# Design review: a nanobody against a NADAR family protein

The target is a NADAR family protein from Tsukamurella spumae, and the sequence used may be one domain of it. The binder is a nanobody (VHH) of 120 residues. All structures and binding outcomes here are computed, not measured, so whether any of these designs really binds is unknown.

Target sequence: MRVIDSFRGEHFFLSNFYPVGIRFRGNIFPSAEHAFMSAKTADERRIEAIRTAATPADAQRIGRSVPLVPDWDRIRFDVMAEVITAKFD

Starting design: QVQLQESGGGLVQPGGSLRLSCAASGSISDLNVTGWYRQDPGKGRELVALIFRGGSTKYAGSVKGRFTISRDNAKNTVYLEMSSLKPEDTAVYYCNALRVLSYYSYARFWGQGTQVTVSS

The two are predicted to dock like this:
Amino acid sequence: MRVIDSFRGEHFFLSNFYPVGIRFRGNIFPSAEHAFMSAKTADERRIEAIRTAATPADAQRIGRSVPLVPDWDRIRFDVMAEVITAKFD
Amino acid sequence: QVQLQESGGGLVQPGGSLRLSCAASGSISDLNVTGWYRQDPGKGRELVALIFRGGSTKYAGSVKGRFTISRDNAKNTVYLEMSSLKPEDTAVYYCNALRVLSYYSYARFWGQGTQVTVSS
Repeated sequence: MRVIDSFRGEHFFLSNFYPVGIRFRGNIFPSAEHAFMSAKTADERRIEAIRTAATPADAQRIGRSVPLVPDWDRIRFDVMAEVITAKFD
Repeated sequence: QVQLQESGGGLVQPGGSLRLSCAASGSISDLNVTGWYRQDPGKGRELVALIFRGGSTKYAGSVKGRFTISRDNAKNTVYLEMSSLKPEDTAVYYCNALRVLSYYSYARFWGQGTQVTVSS
């Protein structure tokens, strides 16, 4: 559901589990959650495990245990913004 | 709250150049993505260019090599340098920004639009 406030901008709720193909950083992911979780790590084997996870919940579970890229807590919202813009291209 | 104001639009001949500016009322460093969309009458808005807070950029194929997006954080302004302009670039150009609020939500902000007309 979309809430519009002309003085605060348009606010949107994310549905990262929605099944939709997302082209992100050279790969295709089955949901925004898969794409987001893949960006948490530089470990190629973990990225592939996330990309091929059967569900967004499985992708999230794997993503919680990956070795993190540097400064993840600082950059995670920038990563989310990249995923959002890839979803709606 | 962020408000966006575009400027620099106008009438220009084919092959000409134009610089669009988008001034933000708040700190641009809090915006995860800023950029430009354009719209022909009766059509949806299409992406032109994005610049991410980290500095990376993205362009529509139809403008790559002719348009350059940049950001000046000190002036809270995003720029679109347009060169080799063609009649098909005629549109209303909108500044847009996106701020991620949480894992569950984000906000978008739009400017009012500035008209670019490429015609003899």

Residues are numbered sequentially along each chain as shown, not by an antibody scheme.

In its modelled pose, the starting nanobody uses all three CDRs. In CDR1, N32 hydrogen-bonds to the target's D78 and touches A81. In CDR2, L50 rests against T85, F52 against E82, and R53 and K58 form salt bridges with D78 and D89. These target residues lie on or just after one helix near the end of the chain.

CDR3 covers the most ground. L98 and V100 sit over the same helix, around F77, M80, A81 and I84. Y103 lies against F36, R76 and M80 and hydrogen-bonds to R76, while L101 reaches H11. Further along, the backbones of Y104, Y106 and R108 pair with those of the target's L14, F12 and E10. F109 touches R8 and G9, and the framework residue Q1 contacts F7 and R8.

Each variant below is compared with the baseline, meaning the best design so far. Mutations are carried forward only when a variant replaces that baseline.

## 1. L50P + S102T

The L50P + S102T change is predicted to be neutral for binding. L50 is in CDR2 and S102 is in the middle of CDR3.

Before the change, the binder's L50 rests against the target's T85, and P50 does the same. S102 only grazes L14 and F77, and T102 keeps just the F77 touch. Around them, L47 picks up F88 and F52 picks up T85, while L101 lets go of H11. The neutral result is plausibly down to the main contact, at T85, surviving the swap. The starting design remains the baseline.

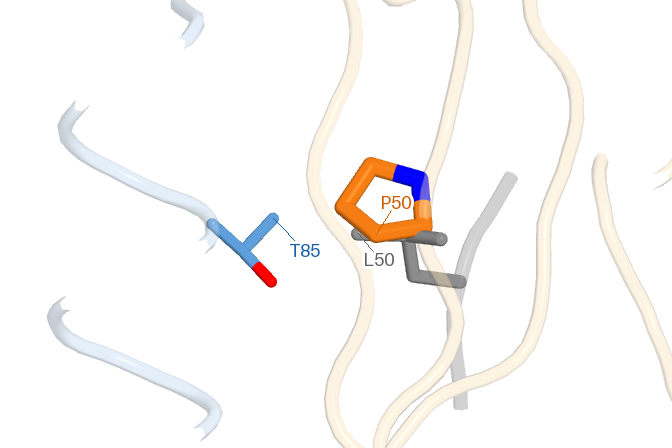
Close-up of L50P beside the target's T85, with the old side chain in gray, the new one in orange and the target's residues in blue. Throughout, dashed lines are the polar contacts of just the one model drawn; the text counts only contacts that most of the models share.

## 2. Y103H + Y106R

Under Y103H + Y106R, predicted affinity for the target goes up. Both positions are in CDR3.

In the baseline, Y103 lies against F36, R76 and M80 of the target and hydrogen-bonds to R76. H103 keeps F36 and M80, gives up R76, and gains a hydrogen bond to E33 as well as one from its own backbone to N16. Y106 starts with a backbone pairing to F12 and contacts with F12, L14 and I84. R106 keeps only I84 but adds a hydrogen bond to N16.

The binder also shifts in its pose, losing the backbone pairings of Y104 and R108 and the L101 contact with H11. The gain may come from placing two polar side chains beside polar N16 and acidic E33, though the two mutations are not separated. This variant becomes the baseline, with H103 and R106 carried forward. In the new pose, Y104 hydrogen-bonds to Q60 and S105 touches F7.

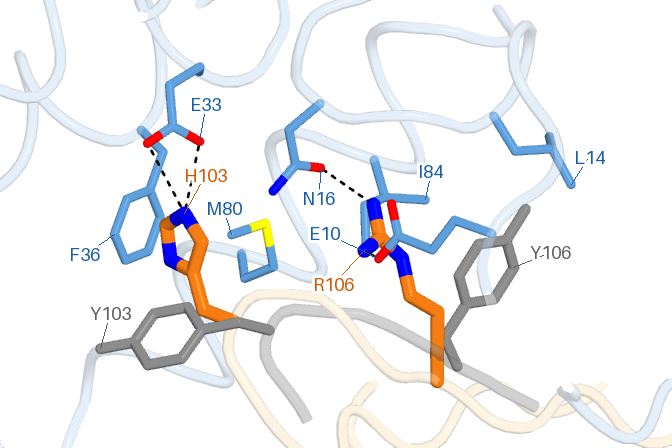
Close-up of Y103H and Y106R among the target residues E10, L14, N16, E33, F36, M80 and I84.

## 3. N32V + V100L

What N32V + V100L does to binding is predicted to be a large weakening. N32 is in CDR1 and V100 is in CDR3, and both face the target's late helix.

N32 hydrogen-bonds to D78 and touches A81. V32 keeps A81 but has no hydrogen bond to offer D78. V100 spans F77, M80 and A81, and L100 holds only the first two. F52 gains A81 while L98 loses it. The likeliest reason for the drop is the lost polar partner for D78, since valine's side chain is purely hydrophobic, but V100L could contribute. The baseline stands.

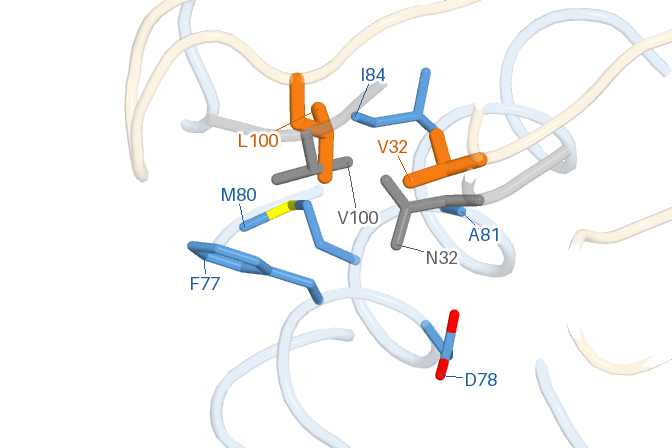
Close-up of N32V and V100L facing the target's F77, D78, M80, A81 and I84.

## 4. Y104F + S105A

Put simply, Y104F + S105A is predicted to make this binder stick to the target less tightly. The two residues are neighbors in CDR3.

Y104 hydrogen-bonds to the target's Q60. Phenylalanine is tyrosine without the hydroxyl, so F104 cannot keep that bond and instead rests on F13. S105 touches F7, and A105 has no lasting contact. Losing the polar link to Q60 probably costs more than the F13 contact returns, although S105A may share the blame. The baseline is unchanged.

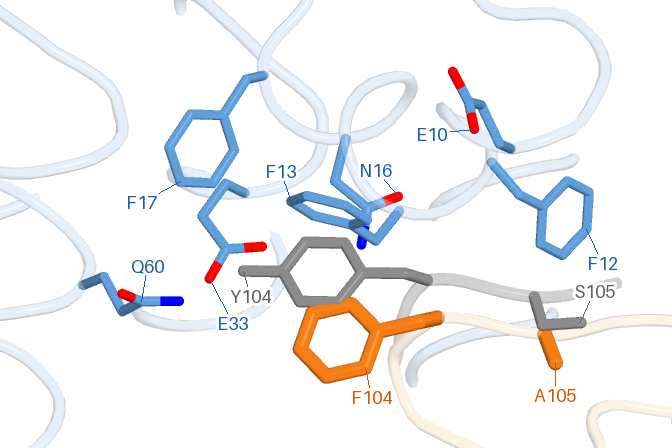
Close-up of Y104F and S105A near the target's E10, F12, F13, N16, F17, E33 and Q60.

## 5. R53Y + V100Y

The R53Y + V100Y change is predicted to hurt binding badly. R53 is in CDR2 and V100 is in CDR3.

In the baseline, positively charged R53 forms a salt bridge with the target's D78, and V100 sits against F77, M80 and A81. The variant's modelled pose is too uncertain to say what either tyrosine touches. One thing is sure from chemistry alone: tyrosine lacks the positive charge needed for the salt bridge, and that may be part of the loss. How much V100Y adds cannot be told. The baseline stays in place.

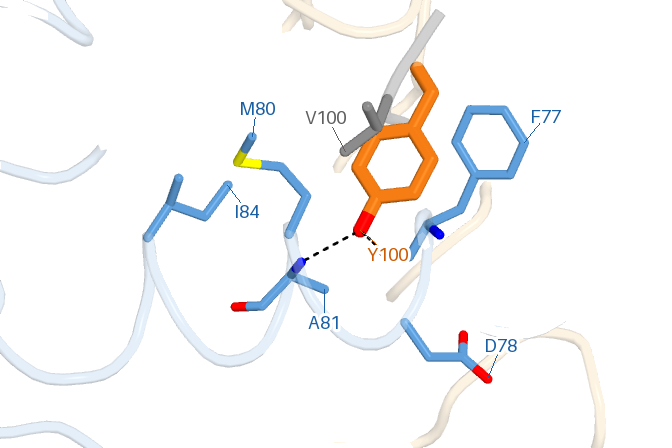
Close-up of V100Y near the target's F77, D78, M80, A81 and I84.

## 6. F52I + R108A

Under F52I + R108A, predicted affinity for the target goes down sharply. F52 belongs to CDR2 and R108 to the far end of CDR3.

F52 rests against the target's E82, and so does I52. R108 makes only light contact with D5, S6 and I84, and A108 makes none that lasts. The pose shifts, and both N32 and L98 lose their hold on A81. The direct changes look too small to explain so large a drop. The smaller side chains may leave the binder less well seated, but that is a guess. Neither mutation is kept.

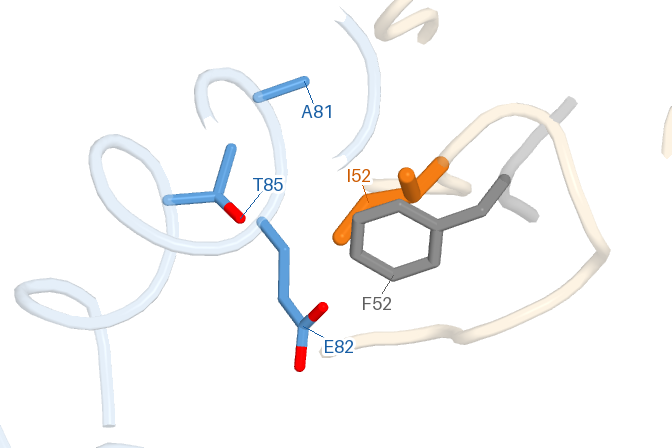
Close-up of F52I near the target's A81, E82 and T85.

## 7. R53K + Y104S

What R53K + Y104S does to binding is, by prediction, weaken it. R53 is in CDR2, Y104 in CDR3.

The binder's R53 holds D78 through a salt bridge. K53 carries the same charge and still rests against D78, but the salt bridge is not formed in the model. Y104 hydrogen-bonds to Q60, while the much smaller S104 makes no steady contact with the target. The pose shifts as well. The variant thus loses two polar links at once, a reasonable cause for the weaker prediction, with no way to say which matters more. The baseline holds.

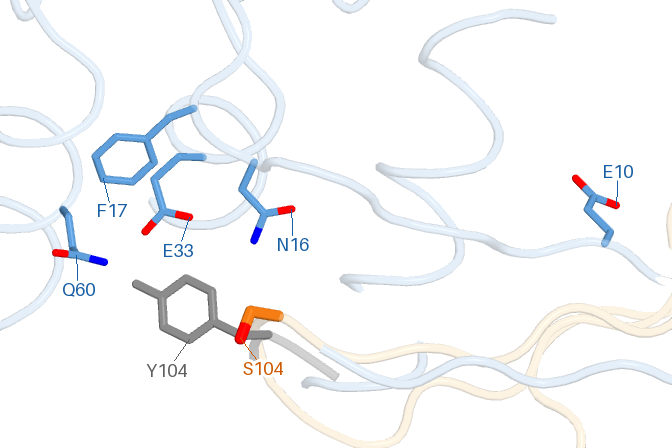
Close-up of Y104S near the target's E10, N16, F17, E33 and Q60.

## 8. Y104Q + R106T

Put simply, Y104Q + R106T is expected to make this binder stick to the target less tightly. Both mutations are in CDR3.

Y104 again starts with its hydrogen bond to Q60, and Q104 finds no steady partner, even though glutamine is polar. R106 hydrogen-bonds to N16 and rests against I84. T106 loses N16 and only brushes I84, and the pose shifts. Threonine is much shorter than arginine, so it may simply not reach N16. The two losses come together and cannot be ranked. The baseline keeps Y104 and R106.

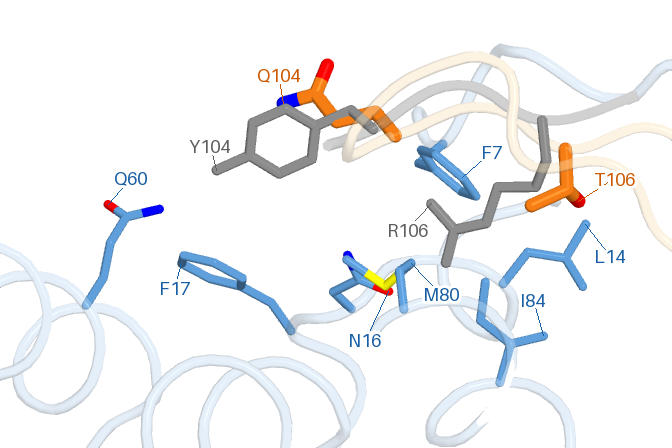
Close-up of Y104Q and R106T near the target's F7, L14, N16, F17, Q60, M80 and I84.

## 9. N32D + Y104W

The N32D + Y104W change is predicted to hurt binding by a wide margin. N32 is in CDR1, Y104 in CDR3.

N32 hydrogen-bonds to the target's D78 and touches A81. D32 instead brings a negative charge close to D78, which is also negative. W104 gives up the hydrogen bond to Q60 and settles on F13 and F17, and V33 loses A81. Repulsion between the two acids is a likely contributor. W104's aromatic contacts do not rescue the variant, and whether they help at all is untested. The baseline stands.

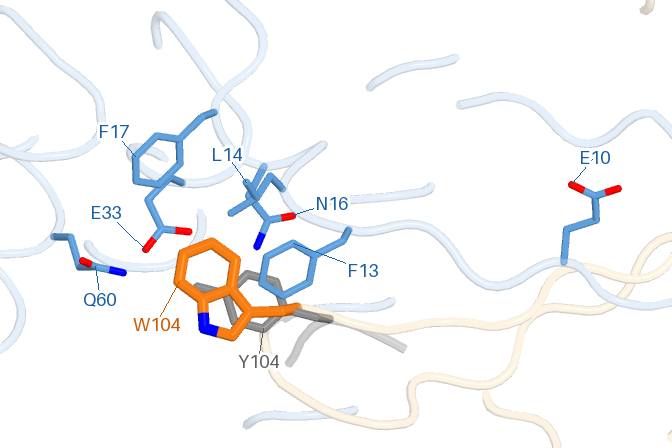
Close-up of Y104W near the target's E10, F13, L14, N16, F17, E33 and Q60.

## 10. N32R + Y104E

Under N32R + Y104E, affinity for the target is predicted to go down. The same two positions, in CDR1 and CDR3, change again.

This time the binder's residue 32 gains on paper: R32 forms a salt bridge with D78 and lies against F77, D78 and A81. E104, however, loses the hydrogen bond to Q60 and only skims F13, and the pose shifts. The new salt bridge evidently does not make up for everything else that changes. The loss at Q60 is one candidate, but the contacts do not settle it. The baseline is retained.

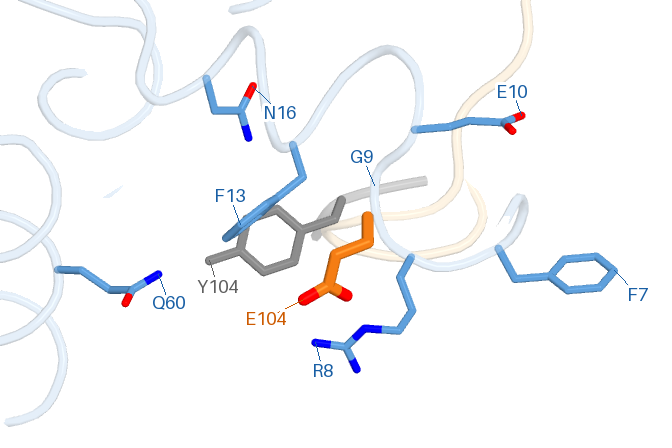
Close-up of Y104E near the target's F7, R8, G9, E10, F13, N16 and Q60.

## 11. F52N + R108Y

What F52N + R108Y does to binding is weaken it, according to the prediction. F52 is in CDR2, R108 at the end of CDR3.

F52 rests against the target's E82, and N52 has no steady contact. R108 touches D5, S6 and I84 only lightly. Y108 does more, resting on I4 while its backbone pairs with that of R2. The pose shifts, R106 gains F7 and F109 gains M1. With contacts growing around CDR3, the loss of the large aromatic at position 52 is the likelier cost, though this pairing cannot prove it. The baseline carries on.

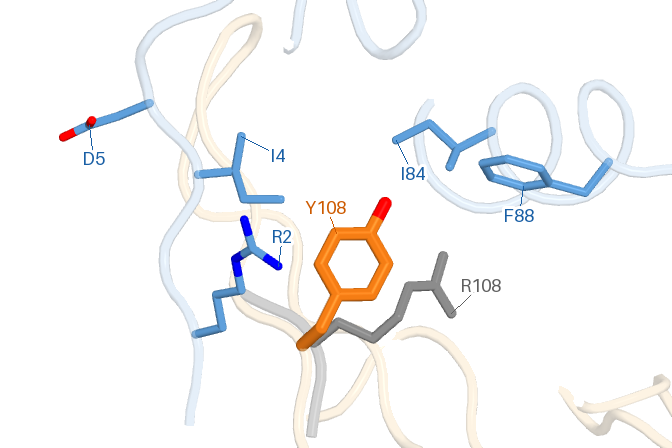
Close-up of R108Y near the target's R2, I4, D5, I84 and F88.

## 12. V100Q + R108F

Put simply, V100Q + R108F is predicted to make this binder stick to the target more tightly. Both residues are in CDR3.

V100 touches F77, M80 and A81, and Q100 keeps the first two. R108's light contacts with D5, S6 and I84 give way to a broader set: F108 rests on I4, L14 and F88, and its backbone pairs with that of R2. As the pose shifts, H103 gains a side-chain hydrogen bond to N16, R106 gains one to the backbone of L14, and F109 touches M1. A hydrophobic side chain at 108 plausibly suits the greasy surface of I4, L14 and F88, but V100Q is not tested apart from it. Q100 and F108 join the baseline.

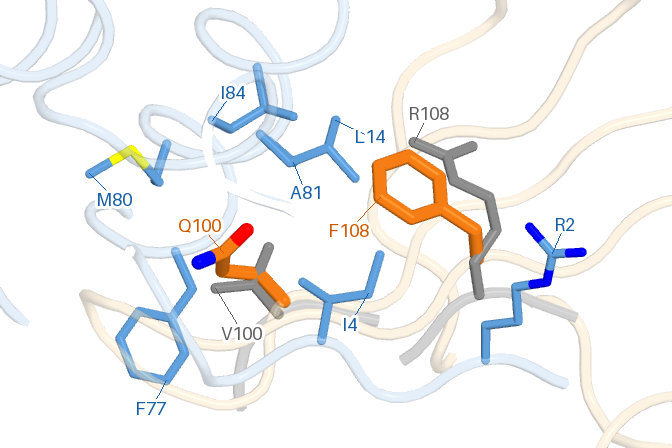
Close-up of V100Q and R108F near the target's R2, I4, L14, F77, M80, A81 and I84.

## 13. Y104D + S105P

The Y104D + S105P change is predicted to hurt binding severely. These are adjacent residues in CDR3.

In the current baseline, Y104 hydrogen-bonds to Q60 and rests against F7, while S105 touches D5. The variant's pose cannot be modelled with confidence, so its new contacts are unknown. Proline restricts the backbone, which could disturb the loop, and aspartate is far smaller than tyrosine. Either could be responsible. The baseline does not change.

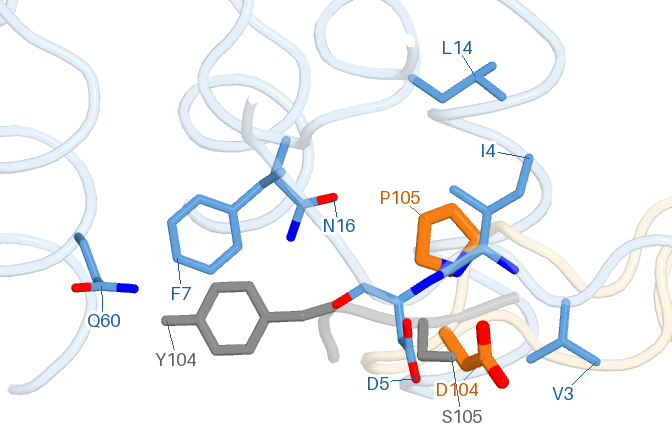
Close-up of Y104D and S105P, laid onto the earlier design's pose, near the target's V3, I4, D5, F7, L14, N16 and Q60.

## 14. V33A + L98F

Under V33A + L98F, affinity for the target is predicted to go up. V33 is in CDR1 and L98 is at the start of CDR3.

V33 rests on A81 and T85, and the smaller A33 no longer makes steady contact. F98 stays on the same two residues as L98, A81 and I84. Nearby, F52 gains A81, N32 trades A81 for F77, and F109 loses M1. The larger, aromatic F98 may cover its hydrophobic neighbors better, but the mutations are not tested singly, and V33A may matter by making room. A33 and F98 are carried forward.

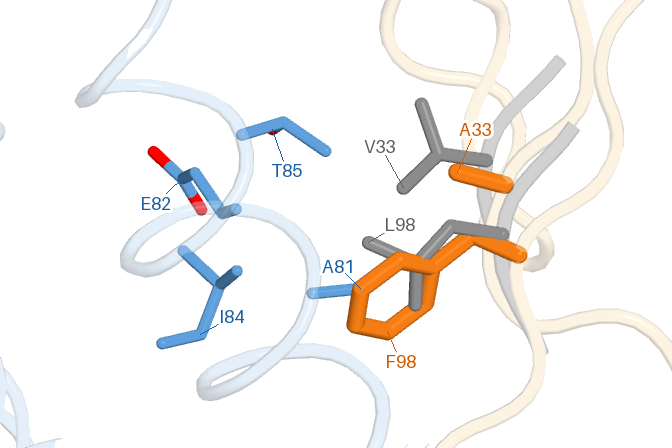
Close-up of V33A and L98F near the target's A81, E82, I84 and T85.

## 15. L50W + S102G

What L50W + S102G does to binding is predicted to be a marked weakening. L50 is in CDR2, S102 in CDR3.

W50 still rests against the target's T85, as L50 does, and G102 still grazes F77, as S102 does. The difference lies elsewhere: the pose shifts and the framework residue Y37 loses F88. Tryptophan is much bulkier than leucine and may push the binder out of place, though the contacts alone do not establish this. The baseline remains.

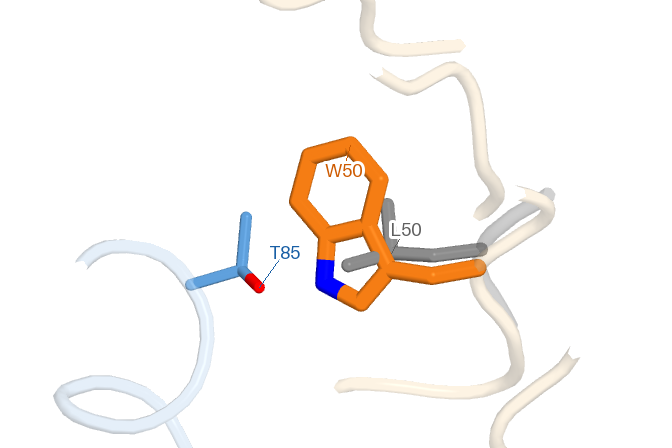
Close-up of L50W beside the target's T85.

## 16. F52D + L101V

Put simply, F52D + L101V is predicted to make this binder stick to the target far less tightly. F52 is in CDR2, L101 in CDR3.

F52 rests on A81 and E82 in the baseline, and L101 only grazes F77. The variant has no reliable modelled pose, so its contacts cannot be read. Aspartate would put a negative charge where the aromatic ring meets acidic E82, a likely source of trouble, while the part played by L101V is unclear. The baseline is unchanged.

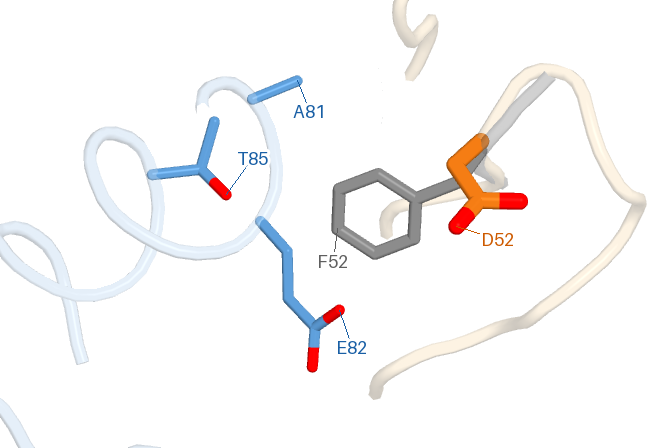
Close-up of F52D, laid onto the earlier design's pose, near the target's A81, E82 and T85.

## The final design

The best design is therefore the baseline set by V33A + L98F. It carries six mutations from the start, V33A, L98F, V100Q, Y103H, Y106R and R108F, and is predicted to bind far better than the starting design.

Final design: QVQLQESGGGLVQPGGSLRLSCAASGSISDLNATGWYRQDPGKGRELVALIFRGGSTKYAGSVKGRFTISRDNAKNTVYLEMSSLKPEDTAVYYCNAFRQLSHYSRAFFWGQGTQVTVSS

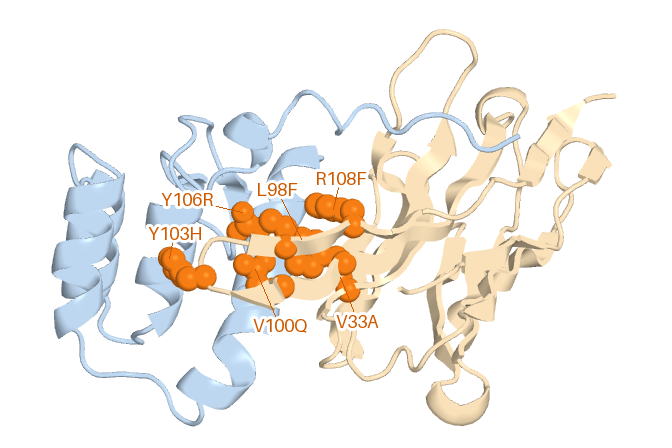
The whole final complex, with the target in pale blue, the binder in pale orange and the side chains that differ from the start as orange spheres.

## What this target wants from a binder

The predictions favor a binder that grips the target's late helix, from F77 to F88, with CDR1, CDR2 and the start of CDR3, while the rest of CDR3 reaches L14, N16, E33 and Q60. Nearly every lesson below comes from paired mutations, so each is a lean rather than a proof.

Facing D78, the predictions favor asparagine at 32 and arginine at 53. Valine, aspartate and arginine at 32 all come in weaker variants, as do tyrosine and lysine at 53. An acid near D78 is best avoided, and an added positive charge at 32 is no sure gain.

Beside A81 and E82, a large aromatic at 52 looks best: isoleucine, asparagine and aspartate all accompany losses. At 50, leucine and proline score alike next to T85, while tryptophan comes with a large drop. At 98, phenylalanine over A81 and I84 is favored, in company with alanine at 33. Glutamine at 100 appears in an improved design, whereas leucine and tyrosine there appear in much weaker ones.

Further along CDR3, histidine at 103 and arginine at 106 suit the polar surface of N16 and E33. Tyrosine at 104, bonded to Q60, is the most heavily tested choice: phenylalanine, serine, glutamine, tryptophan, glutamate and aspartate all come in weaker variants. Serine at 105 is also safer left alone, since alanine and proline fare no better. At 108, phenylalanine against L14 and F88 is favored, while alanine and tyrosine come in weaker variants, each alongside a change at 52.